The binder covered a mostly helical surface on prephenate dehydrogenase from Ignavibacteria, an enzyme of tyrosine biosynthesis. Exposed hydrophobic side chains lay there among serines and glutamines, with an acidic residue on one flank and a basic residue on another.

The target sequence was MSSVLFGYGRFGRLFVKHFGAELALKVLDKNAAVPAELKVRDYSELREAEYIFFAVPISGLEPLLMEIQQYISGSAVLADVCSVKEYPLEVMKKYFPRNEIIGTHPLFGPDSTADGLAGRQMVMTPSAQTPAYIQLSSIFRSAGLEIITMTAEEHDRQMAWTLCLTQFIGRGLGSLPLPRNSIGTRGYFDLLDIVTRSNADTMQLYIDMNKYNRFAGEMRESVIKGLADIHKQL

The starting binder, a minibinder of 73 residues, was MDRFPDDDPDLNEFSREFFREARRIRREHPGAPRDVLKTAFAVLYLRLARKHGSSRRRNRAVFIRYMRWLARQ

Co-folded model of the target and the binder:
Amino acid sequence: MSSVLFGYGRFGRLFVKHFGAELALKVLDKNAAVPAELKVRDYSELREAEYIFFAVPISGLEPLLMEIQQYISGSAVLADVCSVKEYPLEVMKKYFPRNEIIGTHPLFGPDSTADGLAGRQMVMTPSAQTPAYIQLSSIFRSAGLEIITMTAEEHDRQMAWTLCLTQFIGRGLGSLPLPRNSIGTRGYFDLLDIVTRSNADTMQLYIDMNKYNRFAGEMRESVIKGLADIHKQL
Amino acid sequence: MDRFPDDDPDLNEFSREFFREARRIRREHPGAPRDVLKTAFAVLYLRLARKHGSSRRRNRAVFIRYMRWLARQ
Repeated sequence: MSSVLFGYGRFGRLFVKHFGAELALKVLDKNAAVPAELKVRDYSELREAEYIFFAVPISGLEPLLMEIQQYISGSAVLADVCSVKEYPLEVMKKYFPRNEIIGTHPLFGPDSTADGLAGRQMVMTPSAQTPAYIQLSSIFRSAGLEIITMTAEEHDRQMAWTLCLTQFIGRGLGSLPLPRNSIGTRGYFDLLDIVTRSNADTMQLYIDMNKYNRFAGEMRESVIKGLADIHKQL
Repeated sequence: MDRFPDDDPDLNEFSREFFREARRIRREHPGAPRDVLKTAFAVLYLRLARKHGSSRRRNRAVFIRYMRWLARQ
């Protein structure tokens, strides 16, 4: 078995740490230094890969797929790790219509997994219960992950009201001169924590998550209306 | 229903992991078609046989015995 991971950023390094041996991962990243023992030498090695994982930003996915299209075997199973599911599946299918595609969304990151993956969640969006899906889910569960299977549409609908909502509120509040050194309630300090974490990511990442989740706009409109309605009652 | 014997103290690491993972797969995918499960267990066997690297004849015999047991279920 040989597998390839595109992207050796913070999440790519985490993915290699936990799954590198089990998946026999080799890694390719245009910008980050990849250790020699993990490095893919050139795109011709992609022809041998059984699994290809994409740990690149959502906005970088389509350009990458265009660049590697001619090197990918029709037997390779393609998977992403993006925080949105409909769009990555759509573009992977556009460039690789004959390949099996399995969407994933790890609901964990480097800051939350210092003690391992036990109890963390992974969403998977397979089109059917295939041998490849069963094998990947088995590998992830062996690492202690809880696998949650759903459609890409259901995933994005739920994420709009969880991840995107948190980012929207945190970014909105982050534009205000919130006091950080005085008295406050536990609820206020919880809001500050949301603001801090939301604004630690780039604005481009926030914009991309909202651009590529078609349910995010409805969420934002509903939140604004809810706040406006309660404001009118005061 | 019959239980596959997977707690033999003489089991090697390949066999312990194979039986554990095969049991998990069956539990997690109760609606999977039989041909899909057979292929998944063959892929599992190949992955674990490469991972553990030793006792290839014994590991293959374990896999064949498991598949025969499964066919009777």

Two binder helices and the loop between them formed the interface. In the first helix, E21 hydrogen bonded to target S138 and S142, I25 lay against target I134 and S138, and E28 paired with target R141. Loop residue H29 reached target Q129 and its neighbors. In the second helix, V36, T39 and A40 gathered around target P131, while R47 and K51 formed salt bridges with target E22.

Each candidate was made from the best design so far, called the parent, and compared with it. All structures and effects described here were computed from models of the interface, and none was measured.

According to the structural model, the first candidate, H29N, left binding about the same. The loop histidine had hydrogen bonded to target Q129 and S137 and rested on Y133 and I134. The smaller asparagine kept only the contact with I134, which suggested that the histidine's other contacts were dispensable in this setting. The parent was retained.

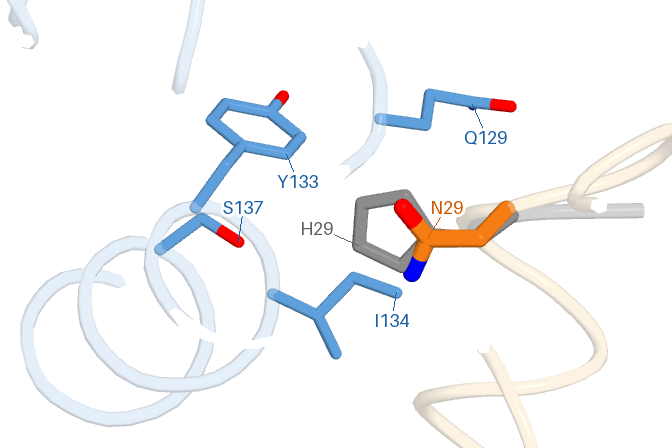
H29N is shown with target Q129, Y133, I134 and S137, with the old side chain in gray, the new one in orange and target residues in blue. These views use one predicted model apiece and draw its polar contacts as dashes; the discussion ignores those that don't recur across predictions.

Introducing E17P into the first helix kept the predicted affinity roughly level. Binder E17 had sat near target E22, an unfavorable pairing of negative charges. Proline removed that charge, but it also lacks the backbone hydrogen that a helix uses for bonding. The two effects may have offset each other, although the model could not place this candidate reliably. The parent stayed.

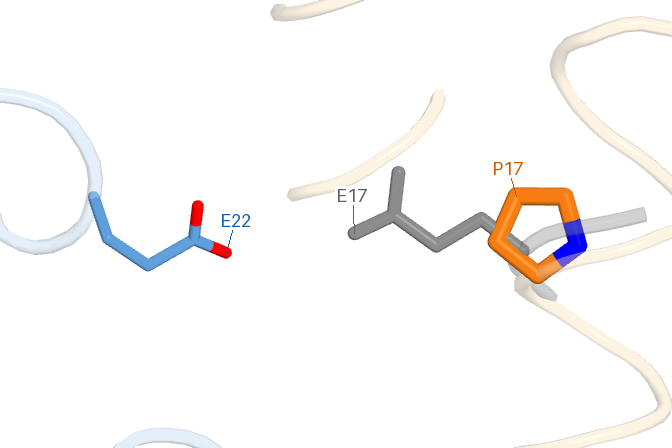
E17P is shown with target E22.

L44Y was evaluated next, and the prediction for binding was unfavorable. This leucine in the second helix had only grazed target Q135. The larger tyrosine may have crowded the interface or the binder's own core, but there was no dependable model of the complex to settle the matter. The replacement was dropped.

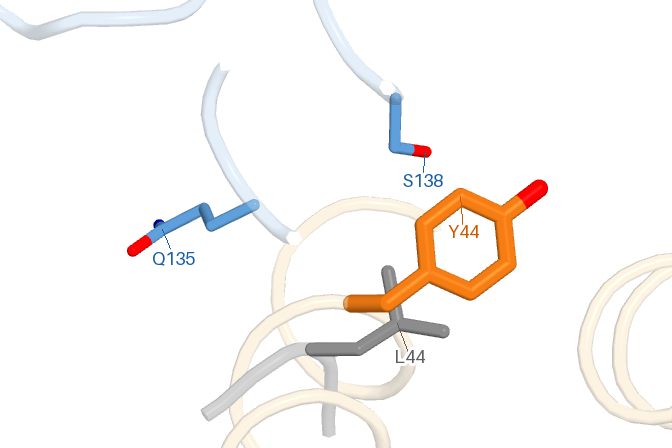
L44Y is shown with target Q135 and S138.

In the E28D candidate, the modelled interaction with the target was strengthened. Both glutamate and aspartate, at the end of the first helix, lay against target R141 and formed a salt bridge with it. Aspartate is shorter by one methylene and may have held the charge with less flexibility, but the unchanged contacts did not explain the gain. This candidate became the parent.

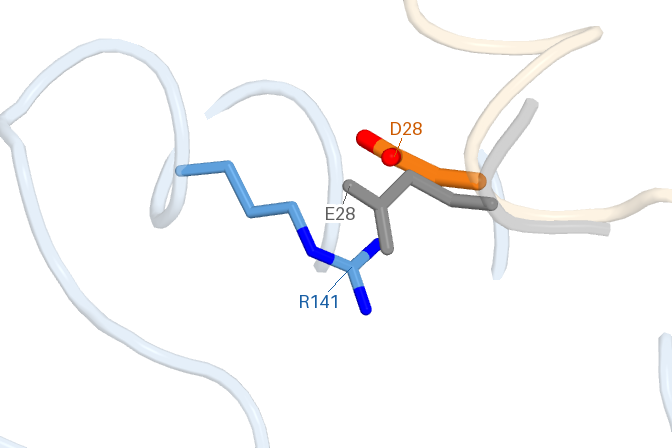
E28D is shown with target R141.

Against the target, V36A+R47Y was predicted to perform far worse than the parent. In the second helix, V36 had covered target T130 and P131, while R47 had paired with target E22 and leaned on I139. Alanine offered less hydrophobic surface, and tyrosine had no positive charge. No trustworthy arrangement of the complex emerged, and the loss could not be divided between the replacements. Both were discarded.

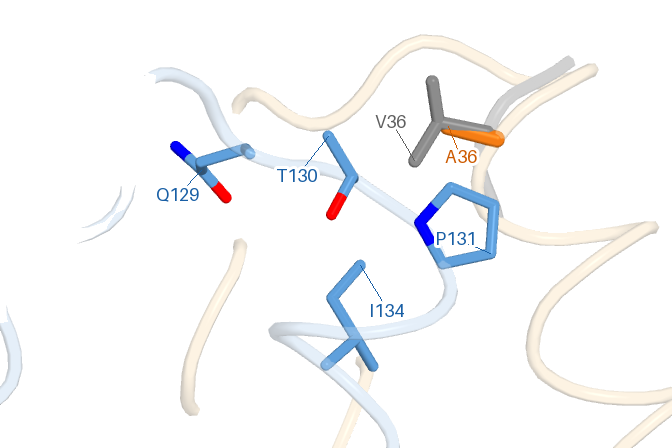
V36A is shown on the parent's pose with target Q129, T130, P131 and I134.

For V43L, the computed consequence was a large improvement in binding. Valine, midway along the second helix, had touched target Q135, whereas leucine reached both Q135 and P131. Binder A40 gave up its own contact with P131, and binder E17 no longer sat close to target E22. Leucine's longer reach probably filled the space beside the nonpolar proline ring more fully, and it also suits a helix better than valine does. The new parent carried E28D+V43L.

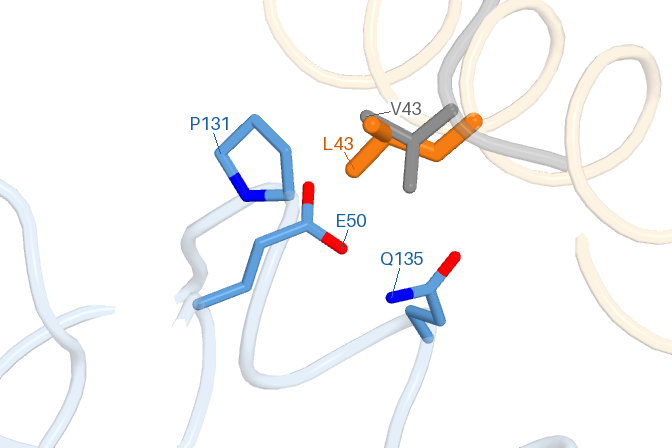
V43L is shown with target E50, P131 and Q135.

According to the model, H29I decreased binding sharply. In this parent, the histidine hydrogen bonded to target Q129, S137 and R141 and lay against Y133 and I134. Isoleucine merely touched Q129 and I134. Binder I25 also lost target S138, and binder E17 returned to the vicinity of target E22. Since asparagine had earlier shed hydrogen bonds without harm, their loss was probably only part of the cause, and a branched, nonpolar side chain may have fitted this polar pocket poorly. The parent was kept.

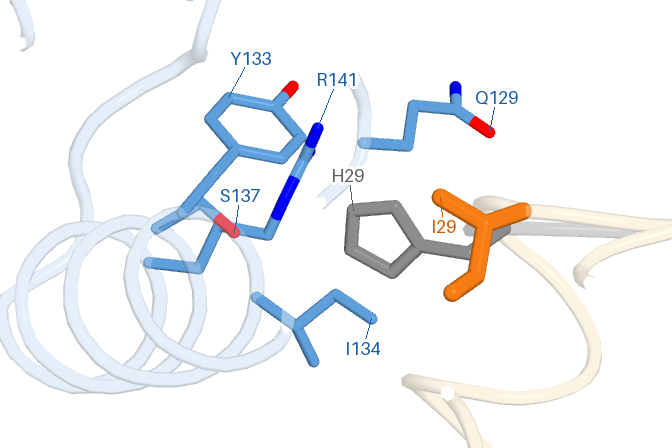
H29I is shown with target Q129, Y133, I134, S137 and R141.

Introducing H29N+R47Y lowered the predicted affinity greatly. The pair removed both the histidine's hydrogen bonding network and the arginine's charge opposite target E22, and the binder's position became uncertain. H29N alone had been tolerated, so suspicion fell on R47Y, although that earlier comparison had used a different parent. The candidate was set aside.

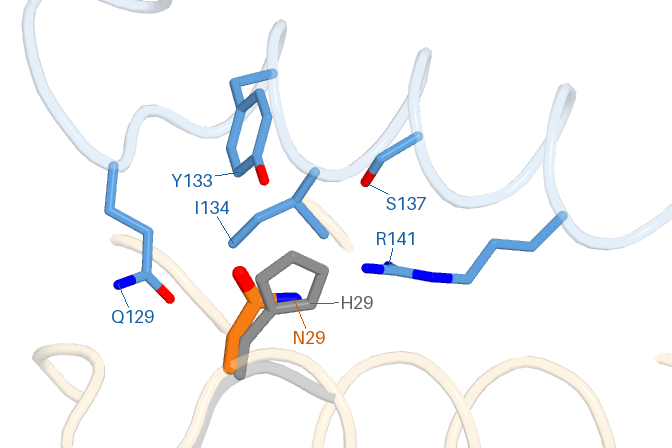
H29N is overlaid on the parent's pose with target Q129, Y133, I134, S137 and R141.

When L44R was evaluated, the computed effect on binding was strongly unfavorable. Where leucine had scarcely met target Q135, arginine lay against it and formed a salt bridge with target E22. However, binder R47 and K51 both lost their bridges to E22. R47 also left target I139, turning to the backbone of E22 and to target E50, while binder A40 regained target P131. The new charge seemed to have displaced a better arrangement, a reminder that an added salt bridge must be weighed against what its neighbors lose. The parent was unchanged.

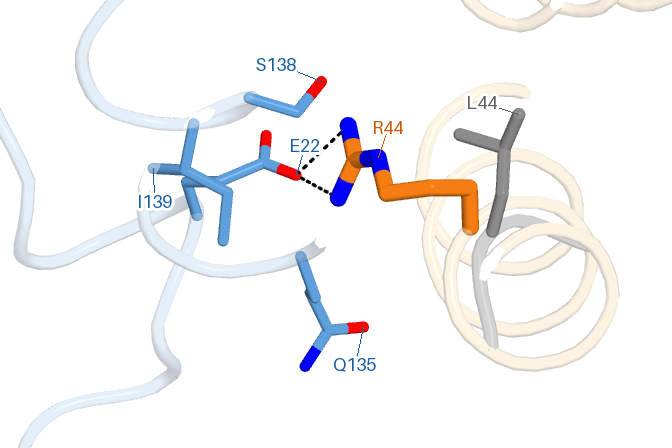
L44R is shown with target E22, Q135, S138 and I139.

In the E21P+L43E candidate, the predicted interaction was greatly weakened. Binder E21 had hydrogen bonded to target S138 and S142, and L43 had covered target P131 and Q135. The binder now adopted a different pose, in which neither new residue held a consistent contact. A proline within a helix and a charge at a hydrophobic contact were both plausible causes, and neither was carried forward.

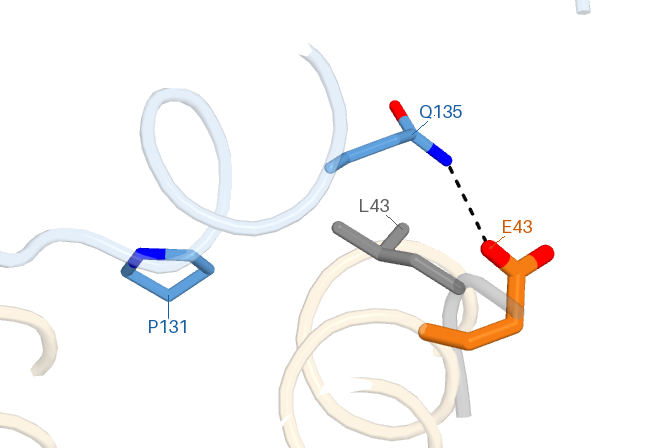
L43E is shown with target P131 and Q135.

Against the target, D28E+A32Y fared far worse than the parent in the prediction. Binder D28 had paired with target R141, and loop residue A32 had brushed target Q129 and I134. The binder again shifted to another pose, with neither replacement steadily engaging the target. Glutamate had supported the original pose in the starting design, so the bulky tyrosine was the likelier cause of the shift, though it was not tested alone. The candidate was dropped.

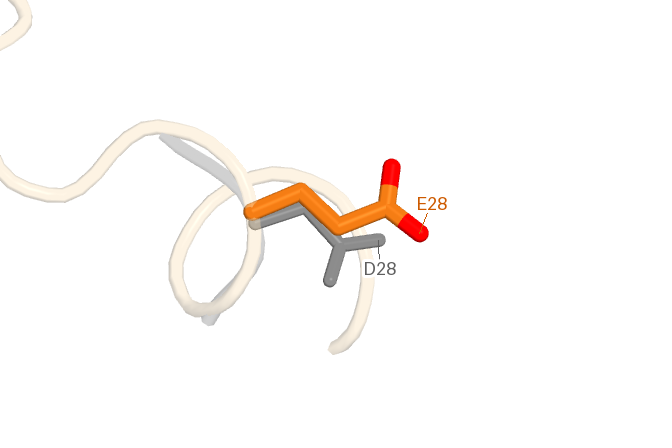
D28E is shown with the old binder laid onto the new pose and no target residue close enough to be drawn.

With V36G, the computed result was much poorer binding. Glycine removed the side chain that had covered target T130 and P131, and the model found no convincing placement for the binder. Lost hydrophobic contact and a more flexible second helix could both have contributed. The parent kept its valine.

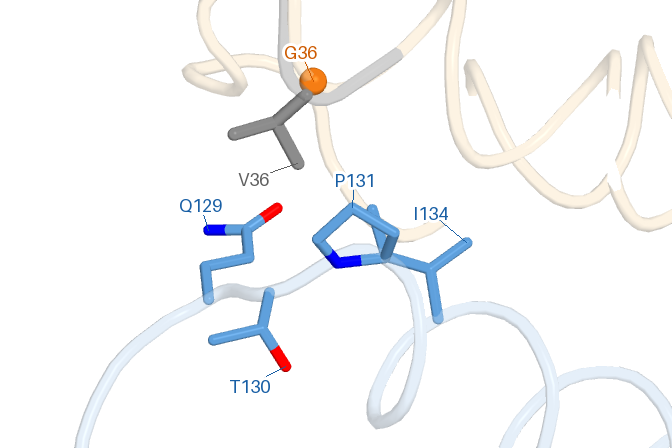
V36G is shown on the parent's pose with target Q129, T130, P131 and I134.

According to the structural model, R47I reduced binding severely. Arginine had served two purposes, pairing its charged tip with target E22 and resting its long chain on I139. Isoleucine could supply only nonpolar contact, and the complex was no longer confidently modelled. This single replacement supported the inference that position 47 needed charge and reach, and R47 was retained.

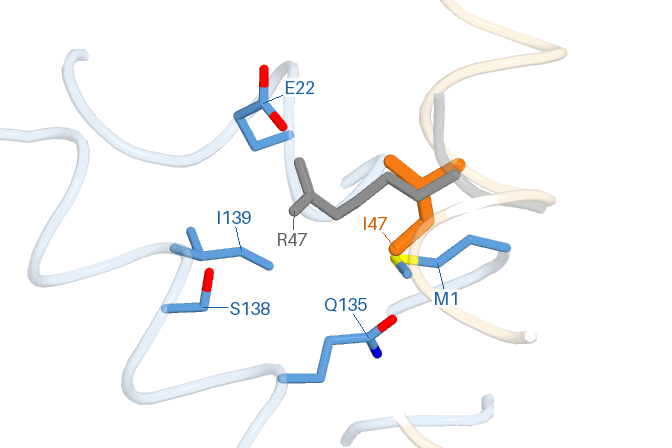
R47I is overlaid on the parent's pose with target M1, E22, Q135, S138 and I139.

Introducing A32S caused a large fall in predicted affinity. Alanine had made only glancing contact with target Q129 and I134, and serine gained a hydrogen bond to Q129. Meanwhile, binder H29 lost its bond to target R141, and binder I25 lost contact with target S138. Even a small hydroxyl group apparently disturbed the seating of the loop and the adjoining helix. The parent stayed.

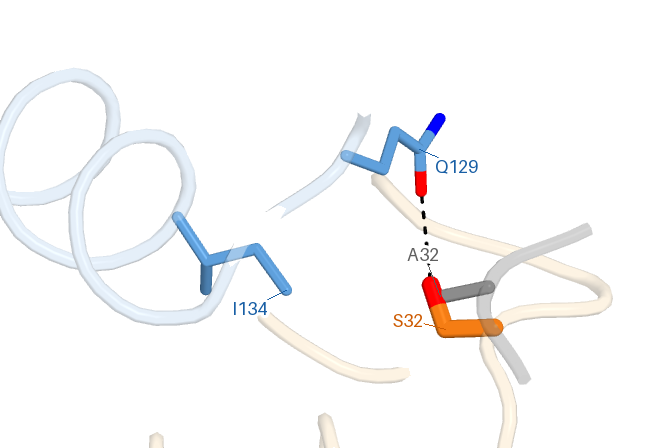
A32S is shown with target Q129 and I134.

R3P+H29N was evaluated, and the predicted effect on binding was favorable. Position 3, in the binder's N-terminal loop, had no lasting target contact as either arginine or proline. N29 kept a hydrogen bond to target Q129 and contact with I134, giving up Y133, S137 and R141, and binder E17 again lay near target E22. These contacts did not account for the gain. H29N had been neutral in the starting design and R3P was never tried alone, so neither could be given the credit. Both entered the new parent.

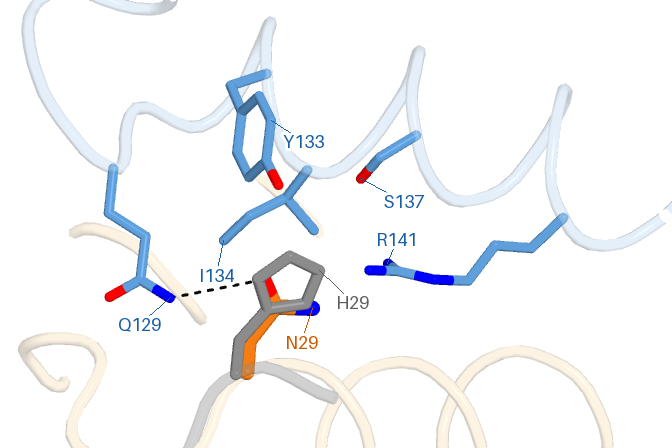
H29N is shown with target Q129, Y133, I134, S137 and R141.

In the D35E candidate, the modelled interaction was preserved. Neither acid, near the start of the second helix, made steady contact with the target, which probably explained the tolerance. A hydrogen bond appeared between the backbone of binder A32 and target Q129 without a clear benefit, and the parent was retained.

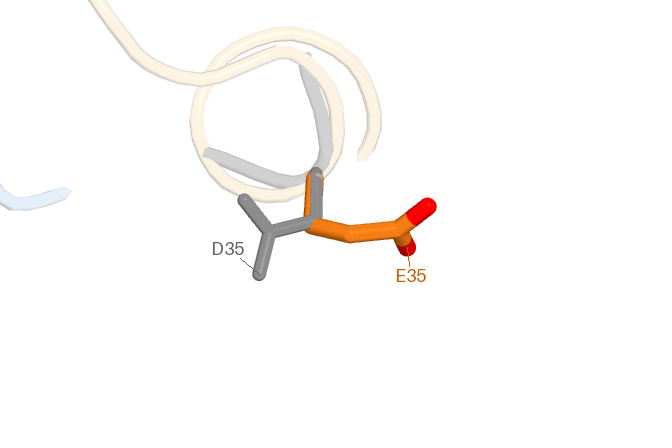
D35E is shown with no target residue close enough to be drawn.

Against the target, N29I+R47S was predicted to perform far worse than the parent. Isoleucine could not repeat the asparagine's hydrogen bond to target Q129, and serine lacked the charge and length with which arginine had engaged target E22 and I139. The resulting pose was unreliable. The loss agreed with earlier results at both positions but could not be assigned to either, and the candidate was discarded.

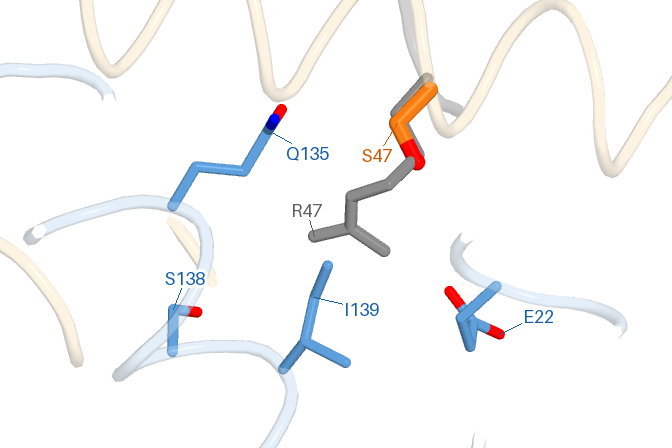
R47S is shown on the parent's pose with target E22, Q135, S138 and I139.

The best design overall carried R3P+E28D+H29N+V43L. It was predicted to bind far better than the starting design, with a confidently modelled interface.

Its sequence was MDPFPDDDPDLNEFSREFFREARRIRRDNPGAPRDVLKTAFALLYLRLARKHGSSRRRNRAVFIRYMRWLARQ

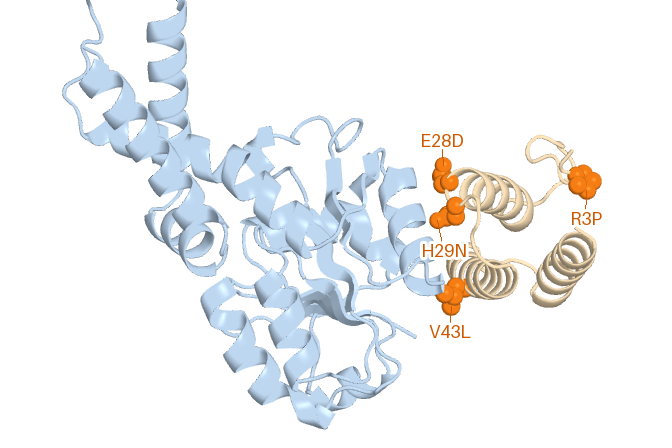
The final complex is shown with the target in pale blue, the binder in pale orange and the side chains that differ from the start as orange spheres.

Taken together, the predictions favored hydrophobic cover over target P131 and I134, supplied by binder I25, V36, T39, A40 and L43. The clearest evidence supported valine over glycine at position 36 and leucine over valine at 43. Opposite target E22, they favored a long, positive side chain at 47, where arginine also rested on target I139, with K51 alongside. Near target R141, aspartate was preferred at 28, although the final model showed contact without the salt bridge. Position 29 suited a polar residue, asparagine or histidine, able to bond with target Q129. Binder E21 kept its bonds to target S138 and S142, but it was never replaced alone.

The predictions argued against removing the side chain at 36, losing the charge at 47, or placing isoleucine at 29. They also disfavored tyrosine or arginine at 44 and anything tried in place of alanine at 32, two positions that scarcely touched the target and were still best left as they were.